Scientist: The target is a HicB family antitoxin from a Peptoniphilus type II toxin-antitoxin system: MKLLIREGVVGSLKFSTVDKVFYGKIQGVKGVFSYHGETENEAIEAFRTSVSDYKDYCLSRQIKPMDIAVLNV

The starting binder is a 114-residue nanobody: QVQLVETGGGLVQPGGSLRLSCTASGFSFVIFRVTWYRQAPGKQRELVAVINYSSSKINYTDSVRGRFTISRDNTKNMVYLQMNSLKPEDTAVYYCNVNNGRSWGQGTQVTVSS

Predicted complex (target, then binder):
């Protein structure tokens, strides 16, 4: 399993042998922000779109989005 | 997984209008980015319109721009496609799906014929 990071947001990346797709979801957030692709690059692009959707949702609900760069004290 | 349900299809004459609706079957899921697709018999499924959660990013395929309007009501967890000035080439089964959704609903048939 790989981890993807974009703009402080972390997502998983796996391959399904049953569905023959790469897939994942944004980690550590409320709600389901999933993505997939037939190639690894397609799934990574879908992850980037999901990060945009997650942040759009956060802004609309006045929720501070996850930022892994600011989690440590 | 979220599966969306499409309604509002029907038979109309050229130049007519229809409004399609899209809602989630799961009550715990927020619908984020939603895309309308259509598939005519023997054709590949094609993108029609897309909307993000806040409605700040909306886009259309060129063949429907100016005739179709995508919108949403987040308090009802609903997304709509208003289709005006319908043409025979708009005849298809219409589907809505979430960003990279892996499940498709039954769709709703739109038929435009004289």

How does it sit?

Colleague: Every structure and outcome here is a computed prediction, untested by experiment. Numbering is sequential along each chain, with no antibody scheme.

In CDR1, Phe29, Val30 and Phe32 cover a hydrophobic patch of target Val32, Phe33 and Tyr57, while Arg33 pairs with target Asp53 on a helix. In CDR2, Tyr53 and Ser54 hydrogen-bond to target Asp56. In CDR3, Asn99 hydrogen-bonds to target Ser50, and Arg102 reaches target Asp19. This is our first reference; any mutant that improves on the reference replaces it.

Scientist: Binder Asn52 only grazes target Asp56. Up, down, or flat: binding after N52S?

Colleague: Down, by prediction. The mutant cannot be placed reliably. Serine may be too short to support CDR2 beside that aspartate.

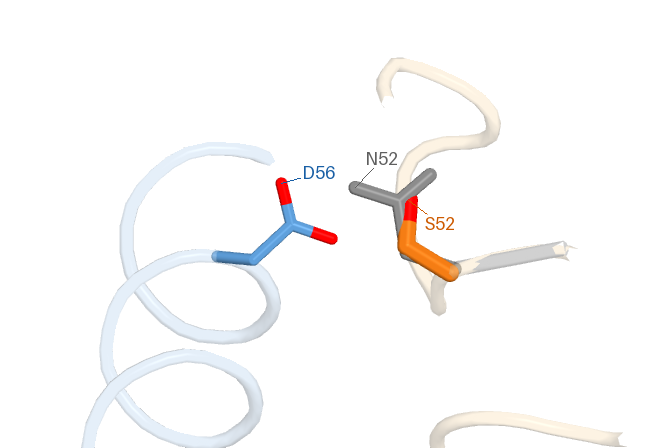
N52S beside target Asp56, with the old side chain gray, the new one orange and target residues blue. These views use one predicted model apiece and draw its polar contacts as dashes; the text follows the consensus of the predictions, so the two can differ.

Scientist: Binder Arg33 meets target Thr49 and Asp53, Asn100 skims target residues 34–36, and Arg102 meets target Asp19 and His36. How's binding affected by R33K/N100H/R102V?

Colleague: Negatively, in the prediction, with no dependable pose. Both salt-bridging arginines are replaced, a plausible cost, but the three mutations cannot be separated here.

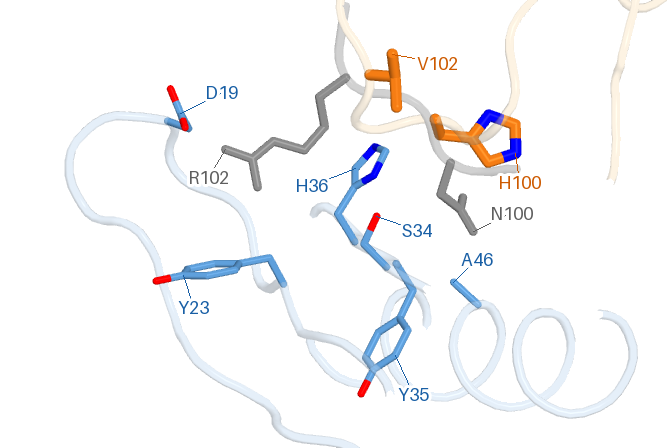
N100H and R102V overlaid on the earlier pose, near target Asp19, Tyr23 and His36.

Scientist: Can you tell me whether R102N alone, replacing the arginine against target Asp19 and His36, improves or worsens binding?

Colleague: It's predicted to worsen it, and the placement is uncertain. Short, neutral asparagine cannot form a salt bridge, suggesting that charge or reach matters here.

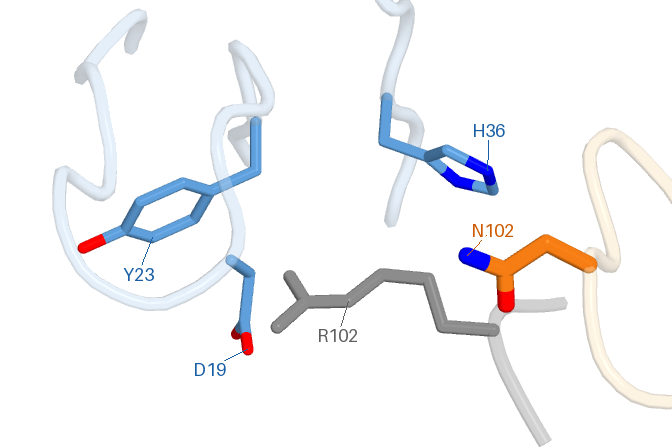
R102N with target Asp19, Tyr23 and His36.

Scientist: Binder Arg33 pairs with target Asp53, and Tyr53 lies against target Tyr57 and Ser60, its backbone bonding to Asp56. Might R33A/Y53F make this a weaker binder?

Colleague: Yes, a weaker one is predicted, without a trustworthy pose. Phenylalanine keeps the ring, so I suspect the missing arginine, though neither mutation is isolated.

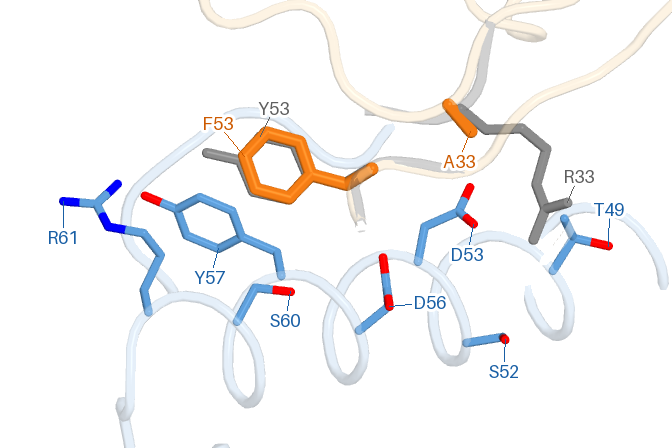
Y53F and R33A overlaid on the earlier pose, near target Asp53, Asp56 and Tyr57.

Scientist: Binder Gly101 just brushes target His36. Is binding lower or higher after G101T?

Colleague: Higher, as modelled, so this becomes the reference. Threonine also only brushes that histidine. Elsewhere, binder Asn52 gains a hydrogen bond to target Asp56 and Arg102 contacts target Val21, while Asn99 loses its bond to target Ser50. Replacing flexible glycine may steady CDR3.

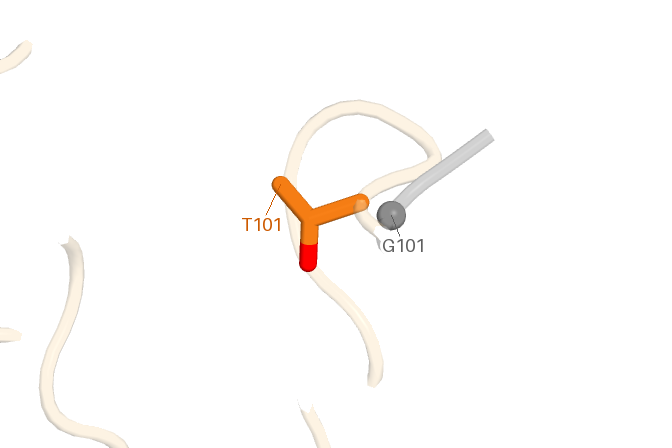
G101T, with no target residue close enough to draw.

Scientist: Binder Phe29 now has no consistent contact, and Asn100 bonds through its backbone to target His36. Up, down, or flat after F29E/N100Q?

Colleague: Predicted binding is up, and both mutations carry forward. Glu29 rests against target Val32. Gln100 keeps the backbone bond, lies against target Thr49, and hydrogen-bonds to target Ser50 and the Ala46 backbone. An extra methylene probably lets its amide reach the helix, though either mutation could contribute.

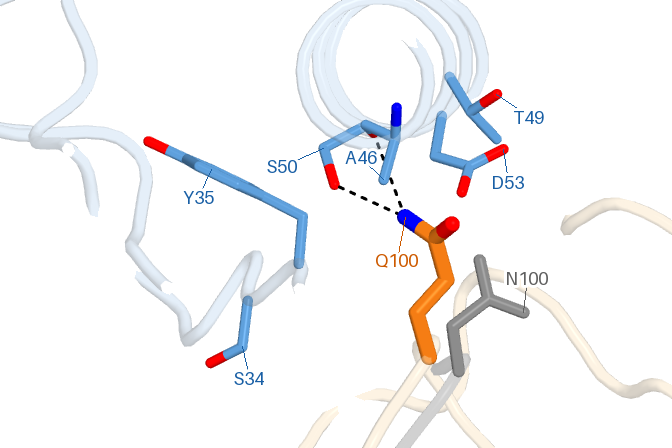
N100Q near target Ala46, Thr49 and Ser50.

Scientist: Binder Phe32 sits against target Phe33 and Tyr57. How's binding affected by F32Y?

Colleague: Positively, by prediction, making this the reference. Tyrosine keeps both aromatic neighbours. Its hydroxyl shows no new bond, so the contacts don't explain the gain.

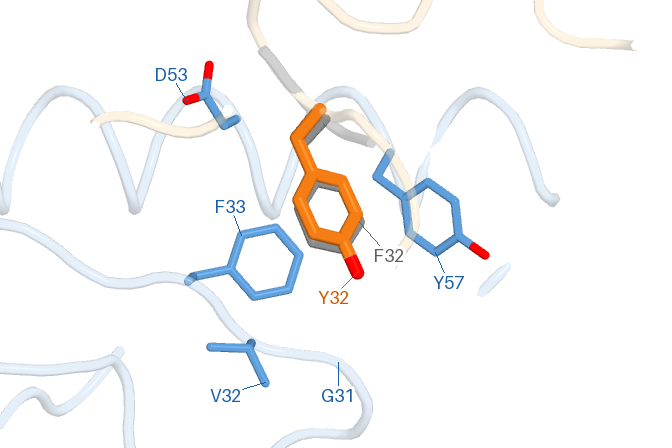
F32Y beside target Phe33 and Tyr57.

Scientist: Binder Gln100 bonds to target His36, Ala46 and Ser50 and touches Thr49. Does Q100L improve or worsen binding?

Colleague: It worsens predicted binding greatly. Leucine makes only glancing contacts there. Its side chain cannot hydrogen-bond, which suggests this site rewards the amide more than hydrophobic bulk.

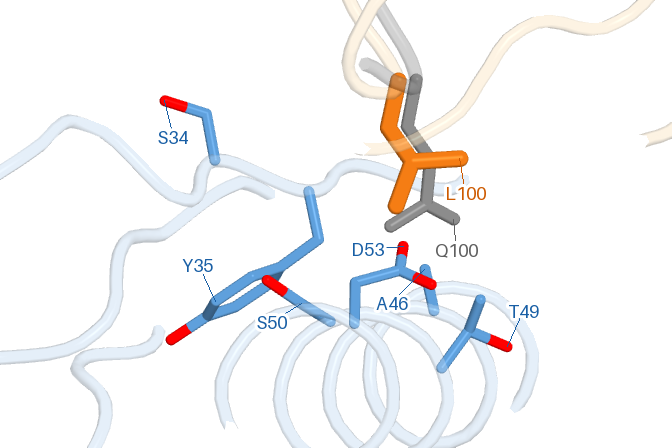
Q100L near target Ala46, Thr49 and Ser50.

Scientist: I was wondering whether Y32N, replacing the ring against target Phe33 and Tyr57, makes the binder weaker.

Colleague: Yes, much weaker in the prediction. Asn32 keeps only target Phe33. Binder Asn52 also lets go of target Asp56, and Gln100 loses its bond to target Ala46. A polar amide may suit this hydrophobic patch poorly and disturb neighbouring loops.

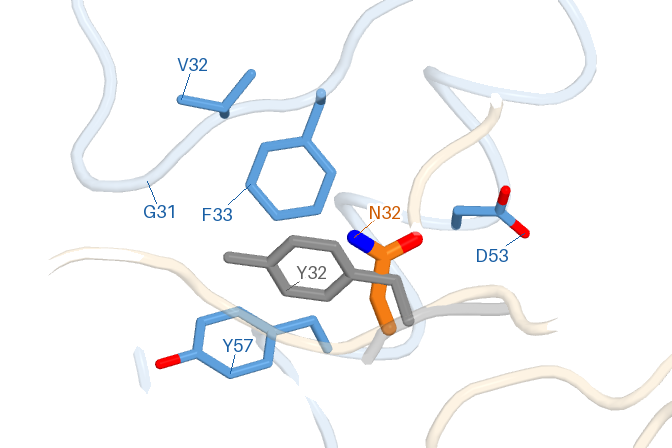
Y32N beside target Phe33 and Tyr57.

Scientist: Binder Arg33 meets target Thr49 and Asp53, Tyr53 meets target Asp56, Tyr57 and Ser60, and Lys57 hydrogen-bonds to target Ser52. Is binding lower or higher after R33S/Y53M/K57E?

Colleague: Far lower, as computed, with no reliable placement. Losing two positive charges and adding a negative one probably suits this acidic helix badly, and removing the ring may also hurt.

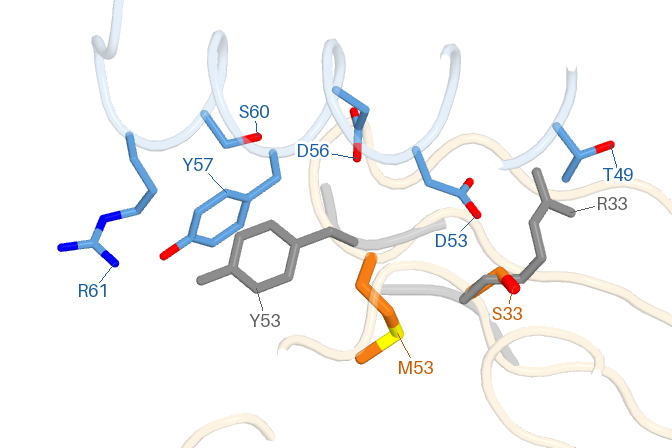
Y53M and R33S overlaid on the earlier pose, near target Asp53, Asp56 and Tyr57.

Scientist: Binder Arg33 and Tyr53 still face that helix, including target Asp53 and Asp56. Up, down, or flat after R33E/Y53D?

Colleague: Predicted binding is sharply down, and the pose is unresolved. Two new carboxylates would face the target's aspartates, so repulsion is a likely cause.

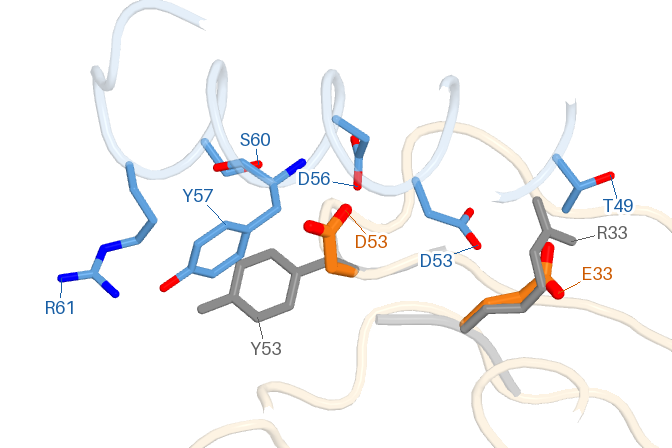
R33E/Y53D overlaid on the earlier pose, near target Asp53, Asp56 and Tyr57.

Scientist: Binder Tyr32 contacts target Phe33 and Tyr57, while Ile31 and Ser55 have no lasting partners. How's binding affected by I31V/Y32A/S55G?

Colleague: Positively, as modelled, and all three enter the reference. Ala32 touches target Phe33; Val31 and Gly55 remain unengaged. Binder Val30 gains target Gly31 and Phe33, and Asn99 bonds to the target Val32 backbone. Binder Glu29 leaves that valine, and hydrogen bonds from Asn52 to target Asp56 and Gln100 to target Ser50 disappear. The ring is dispensable in this combination, perhaps because alanine lets its neighbours settle closer, but no single mutation earns the credit.

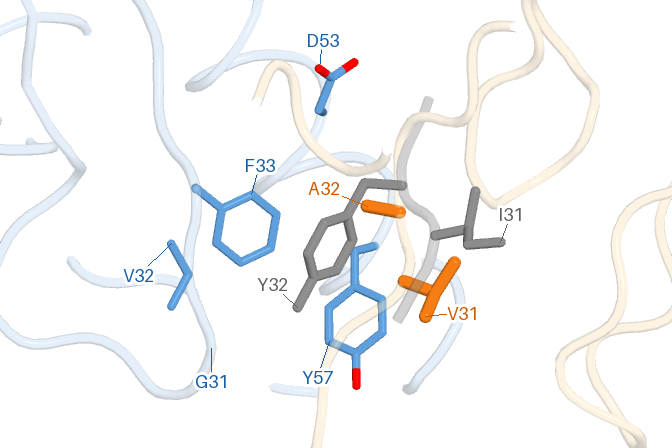
Y32A and I31V near target Gly31, Phe33 and Tyr57.

Scientist: Binder Val30 nestles against target Gly31, Phe33 and Tyr57, and Ser54 bonds to target Asp56 through backbone and side chain. Can you tell me whether V30I/S54L improves or worsens binding?

Colleague: It's expected to worsen it severely, and no convincing pose emerges. Leucine removes the hydroxyl that holds the aspartate, and isoleucine may crowd the patch. Either could be responsible.

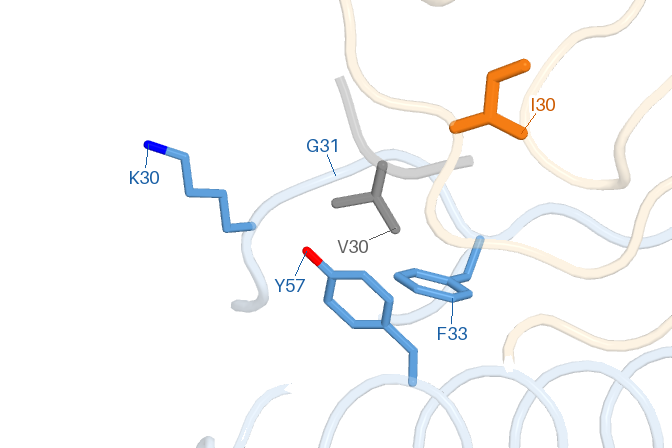
V30I overlaid on the earlier pose, near target Gly31, Phe33 and Tyr57.

Scientist: Binder Ala32 touches target Phe33, Gln100 engages target Ala46 and Thr49, and Thr101 grazes target Ser34 and His36. Might A32F/Q100G/T101G make a weaker binder?

Colleague: Yes, far weaker by prediction. Phe32 reaches target Gly31, Phe33 and Tyr57, but binder Val30 loses the first two. The glycines only skim the target strand, and Asn99 trades the target Val32 backbone for Ser50. Losing the amide and loosening CDR3 probably outweigh anything the ring adds.

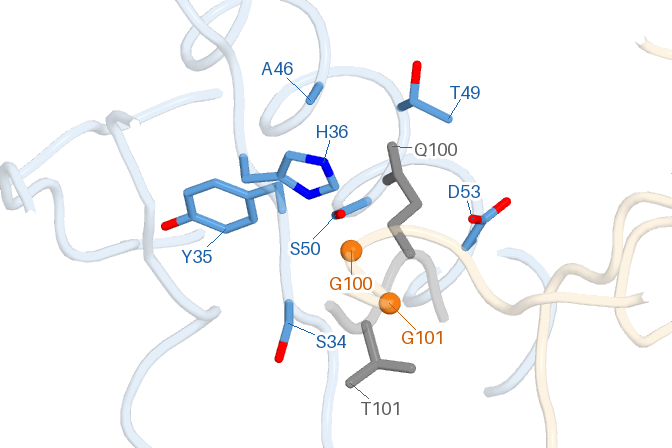
Q100G and T101G near target Ser34, His36, Ala46 and Thr49.

Scientist: Binder Gln100 bonds to the target Ala46 backbone and leans on Thr49. Is binding lower or higher after Q100I?

Colleague: Much lower, as modelled. Isoleucine merely brushes target His36, and binder Arg102 loses contact with target Tyr23. As with leucine, a hydrocarbon apparently cannot replace the amide.

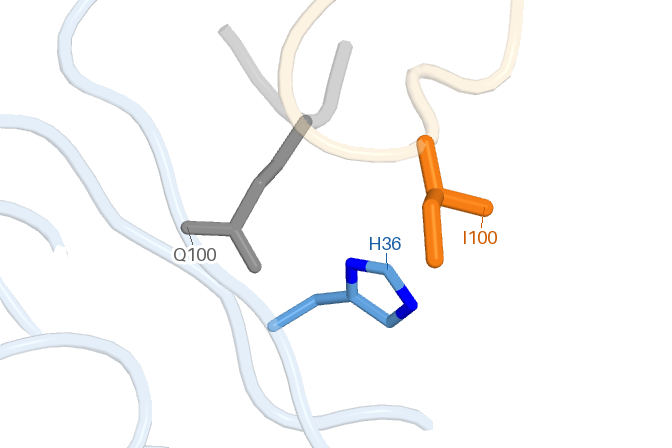
Q100I beside target His36, with the old binder overlaid on the new pose.

Scientist: Binder Ser28 grazes target Lys30, and Ser54 holds target Asp56. Up, down, or flat after S28W/S54Q?

Colleague: Far down, in the prediction. Trp28 lies against target Lys30 and Gly31, and Gln54 hydrogen-bonds to target Asp53 and Asp56. However, position 54 loses its backbone bond, and binder Lys57 loses target Ser52. Small serine may let CDR2 approach more closely, though tryptophan could share the blame.

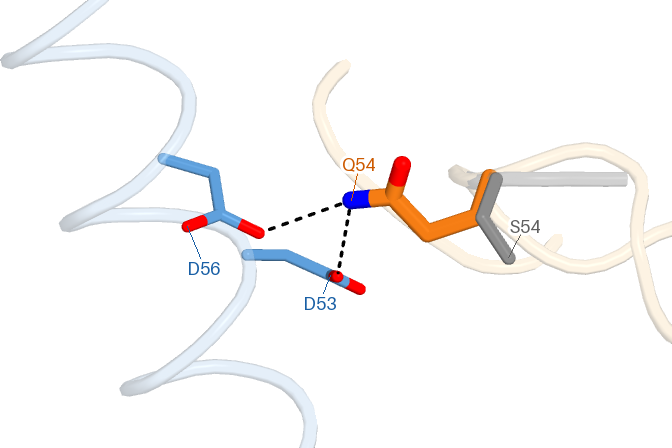
S54Q near target Asp53 and Asp56, with the old binder overlaid on the new pose.

Scientist: Binder Arg33 lies along target Thr49 and salt-bridges Asp53. How's binding affected by R33T alone?

Colleague: Very negatively, as computed. Threonine finds no stable partner and the binder shifts. Its Val31 takes over target Phe33 and Tyr57 as Val30 leaves the patch, and Glu29 pairs with target Arg61. This single mutation suggests that the arginine anchors the pose.

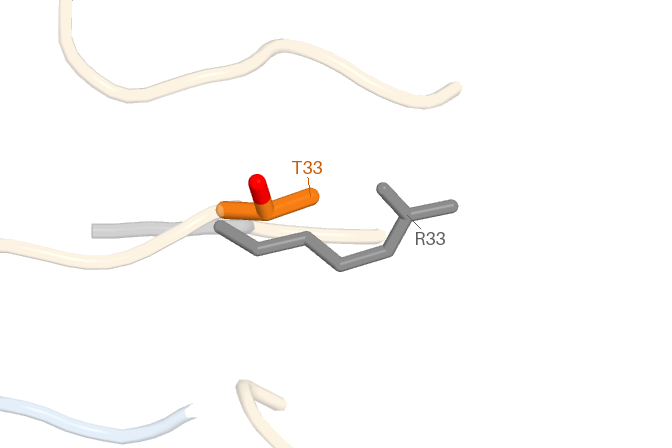
R33T, with the old binder overlaid on the new pose and no target residue near enough to draw.

Scientist: Binder Ser28 skims target Lys30, Ala32 touches target Phe33, and Asn99 bonds to target Val32 and Ser34. Does S28T/A32T/N99Q improve or worsen binding?

Colleague: It worsens predicted binding. Thr28 grazes target Val32, and Thr32 contacts target Phe33, Asp53 and Tyr57. Gln99 bonds to target His36 and takes over Ala46 and Thr49 from binder Gln100. Binder Glu29 and Val30 gain contacts around target Val32, while Lys57 loses target Ser52. CDR3 seems to slip by one residue, which may be the cost, though the mutations aren't separated.

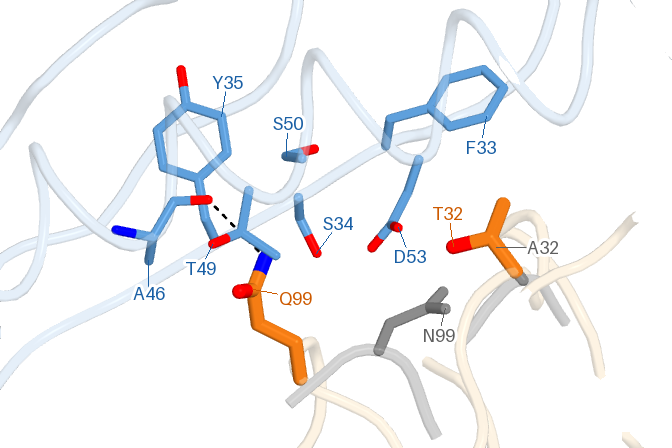
N99Q and A32T near target Phe33, Ala46 and Thr49, with the old binder overlaid on the new pose.

Scientist: With binder Ser28 brushing target Lys30 and Gln100 engaging target Ala46 and Thr49, I was wondering whether S28N/Q100E weakens binding.

Colleague: Yes, it's predicted to be much weaker. Asn28 still brushes the lysine, while Glu100 only skims target Ser34 and His36. Binder Val30 gains target Lys30 and Ala32 gains target Tyr57, but Arg33 loses target Thr49 and Asn99 loses a bond to target Ser34. Glutamate cannot donate a hydrogen bond to a backbone carbonyl, making it the likelier culprit.

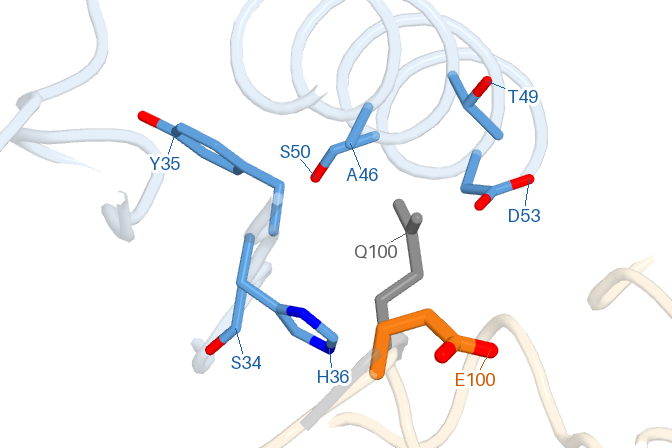
Q100E near target Ser34, His36, Ala46 and Thr49.

Scientist: Which design is best overall?

Colleague: The one carrying F29E/I31V/F32A/S55G/N100Q/G101T. Its predicted binding is far better than the starting design's, and its interface is modelled with confidence: QVQLVETGGGLVQPGGSLRLSCTASGFSEVVARVTWYRQAPGKQRELVAVINYSGSKINYTDSVRGRFTISRDNTKNMVYLQMNSLKPEDTAVYYCNVNQTRSWGQGTQVTVSS

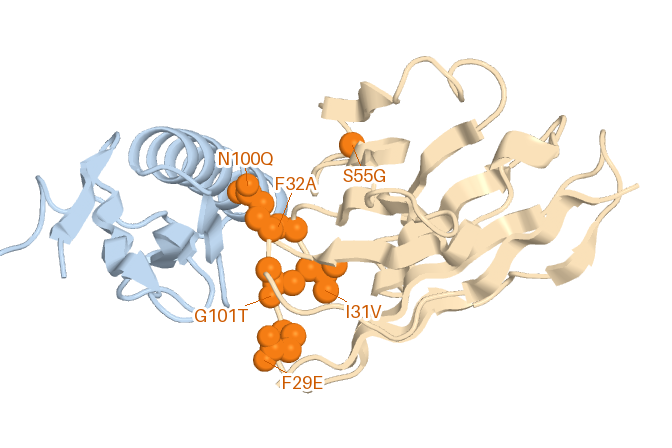
The final complex, target pale blue and binder pale orange, with side chains that differ from the start as orange spheres.

Scientist: What does this target want from a binder?

Colleague: The predictions favor positive charge and hydrogen-bond donors facing its aspartates: binder Arg33 for target Asp53, Arg102 for target Asp19, and Asn52 and a small Ser54 around target Asp56. Binder Tyr53 and Lys57 also line the helix, although they and Ser54 are only changed alongside other residues.

In CDR3, they favor Asn99 along target Val32 and Ser34, Gln100 reaching the target Ala46 backbone, and threonine over glycine at 101. Against target Phe33 and Tyr57, they favor compact Val30 with Ala32, at least alongside Val31 and Gly55.

They disfavor replacing either arginine, putting acids opposite the helix, asparagine at binder position 32, and hydrophobic residues at 100. Glycine or glutamate at 100 and bulk at 54 also look risky. New contacts elsewhere should not be expected to make up for a lost anchor.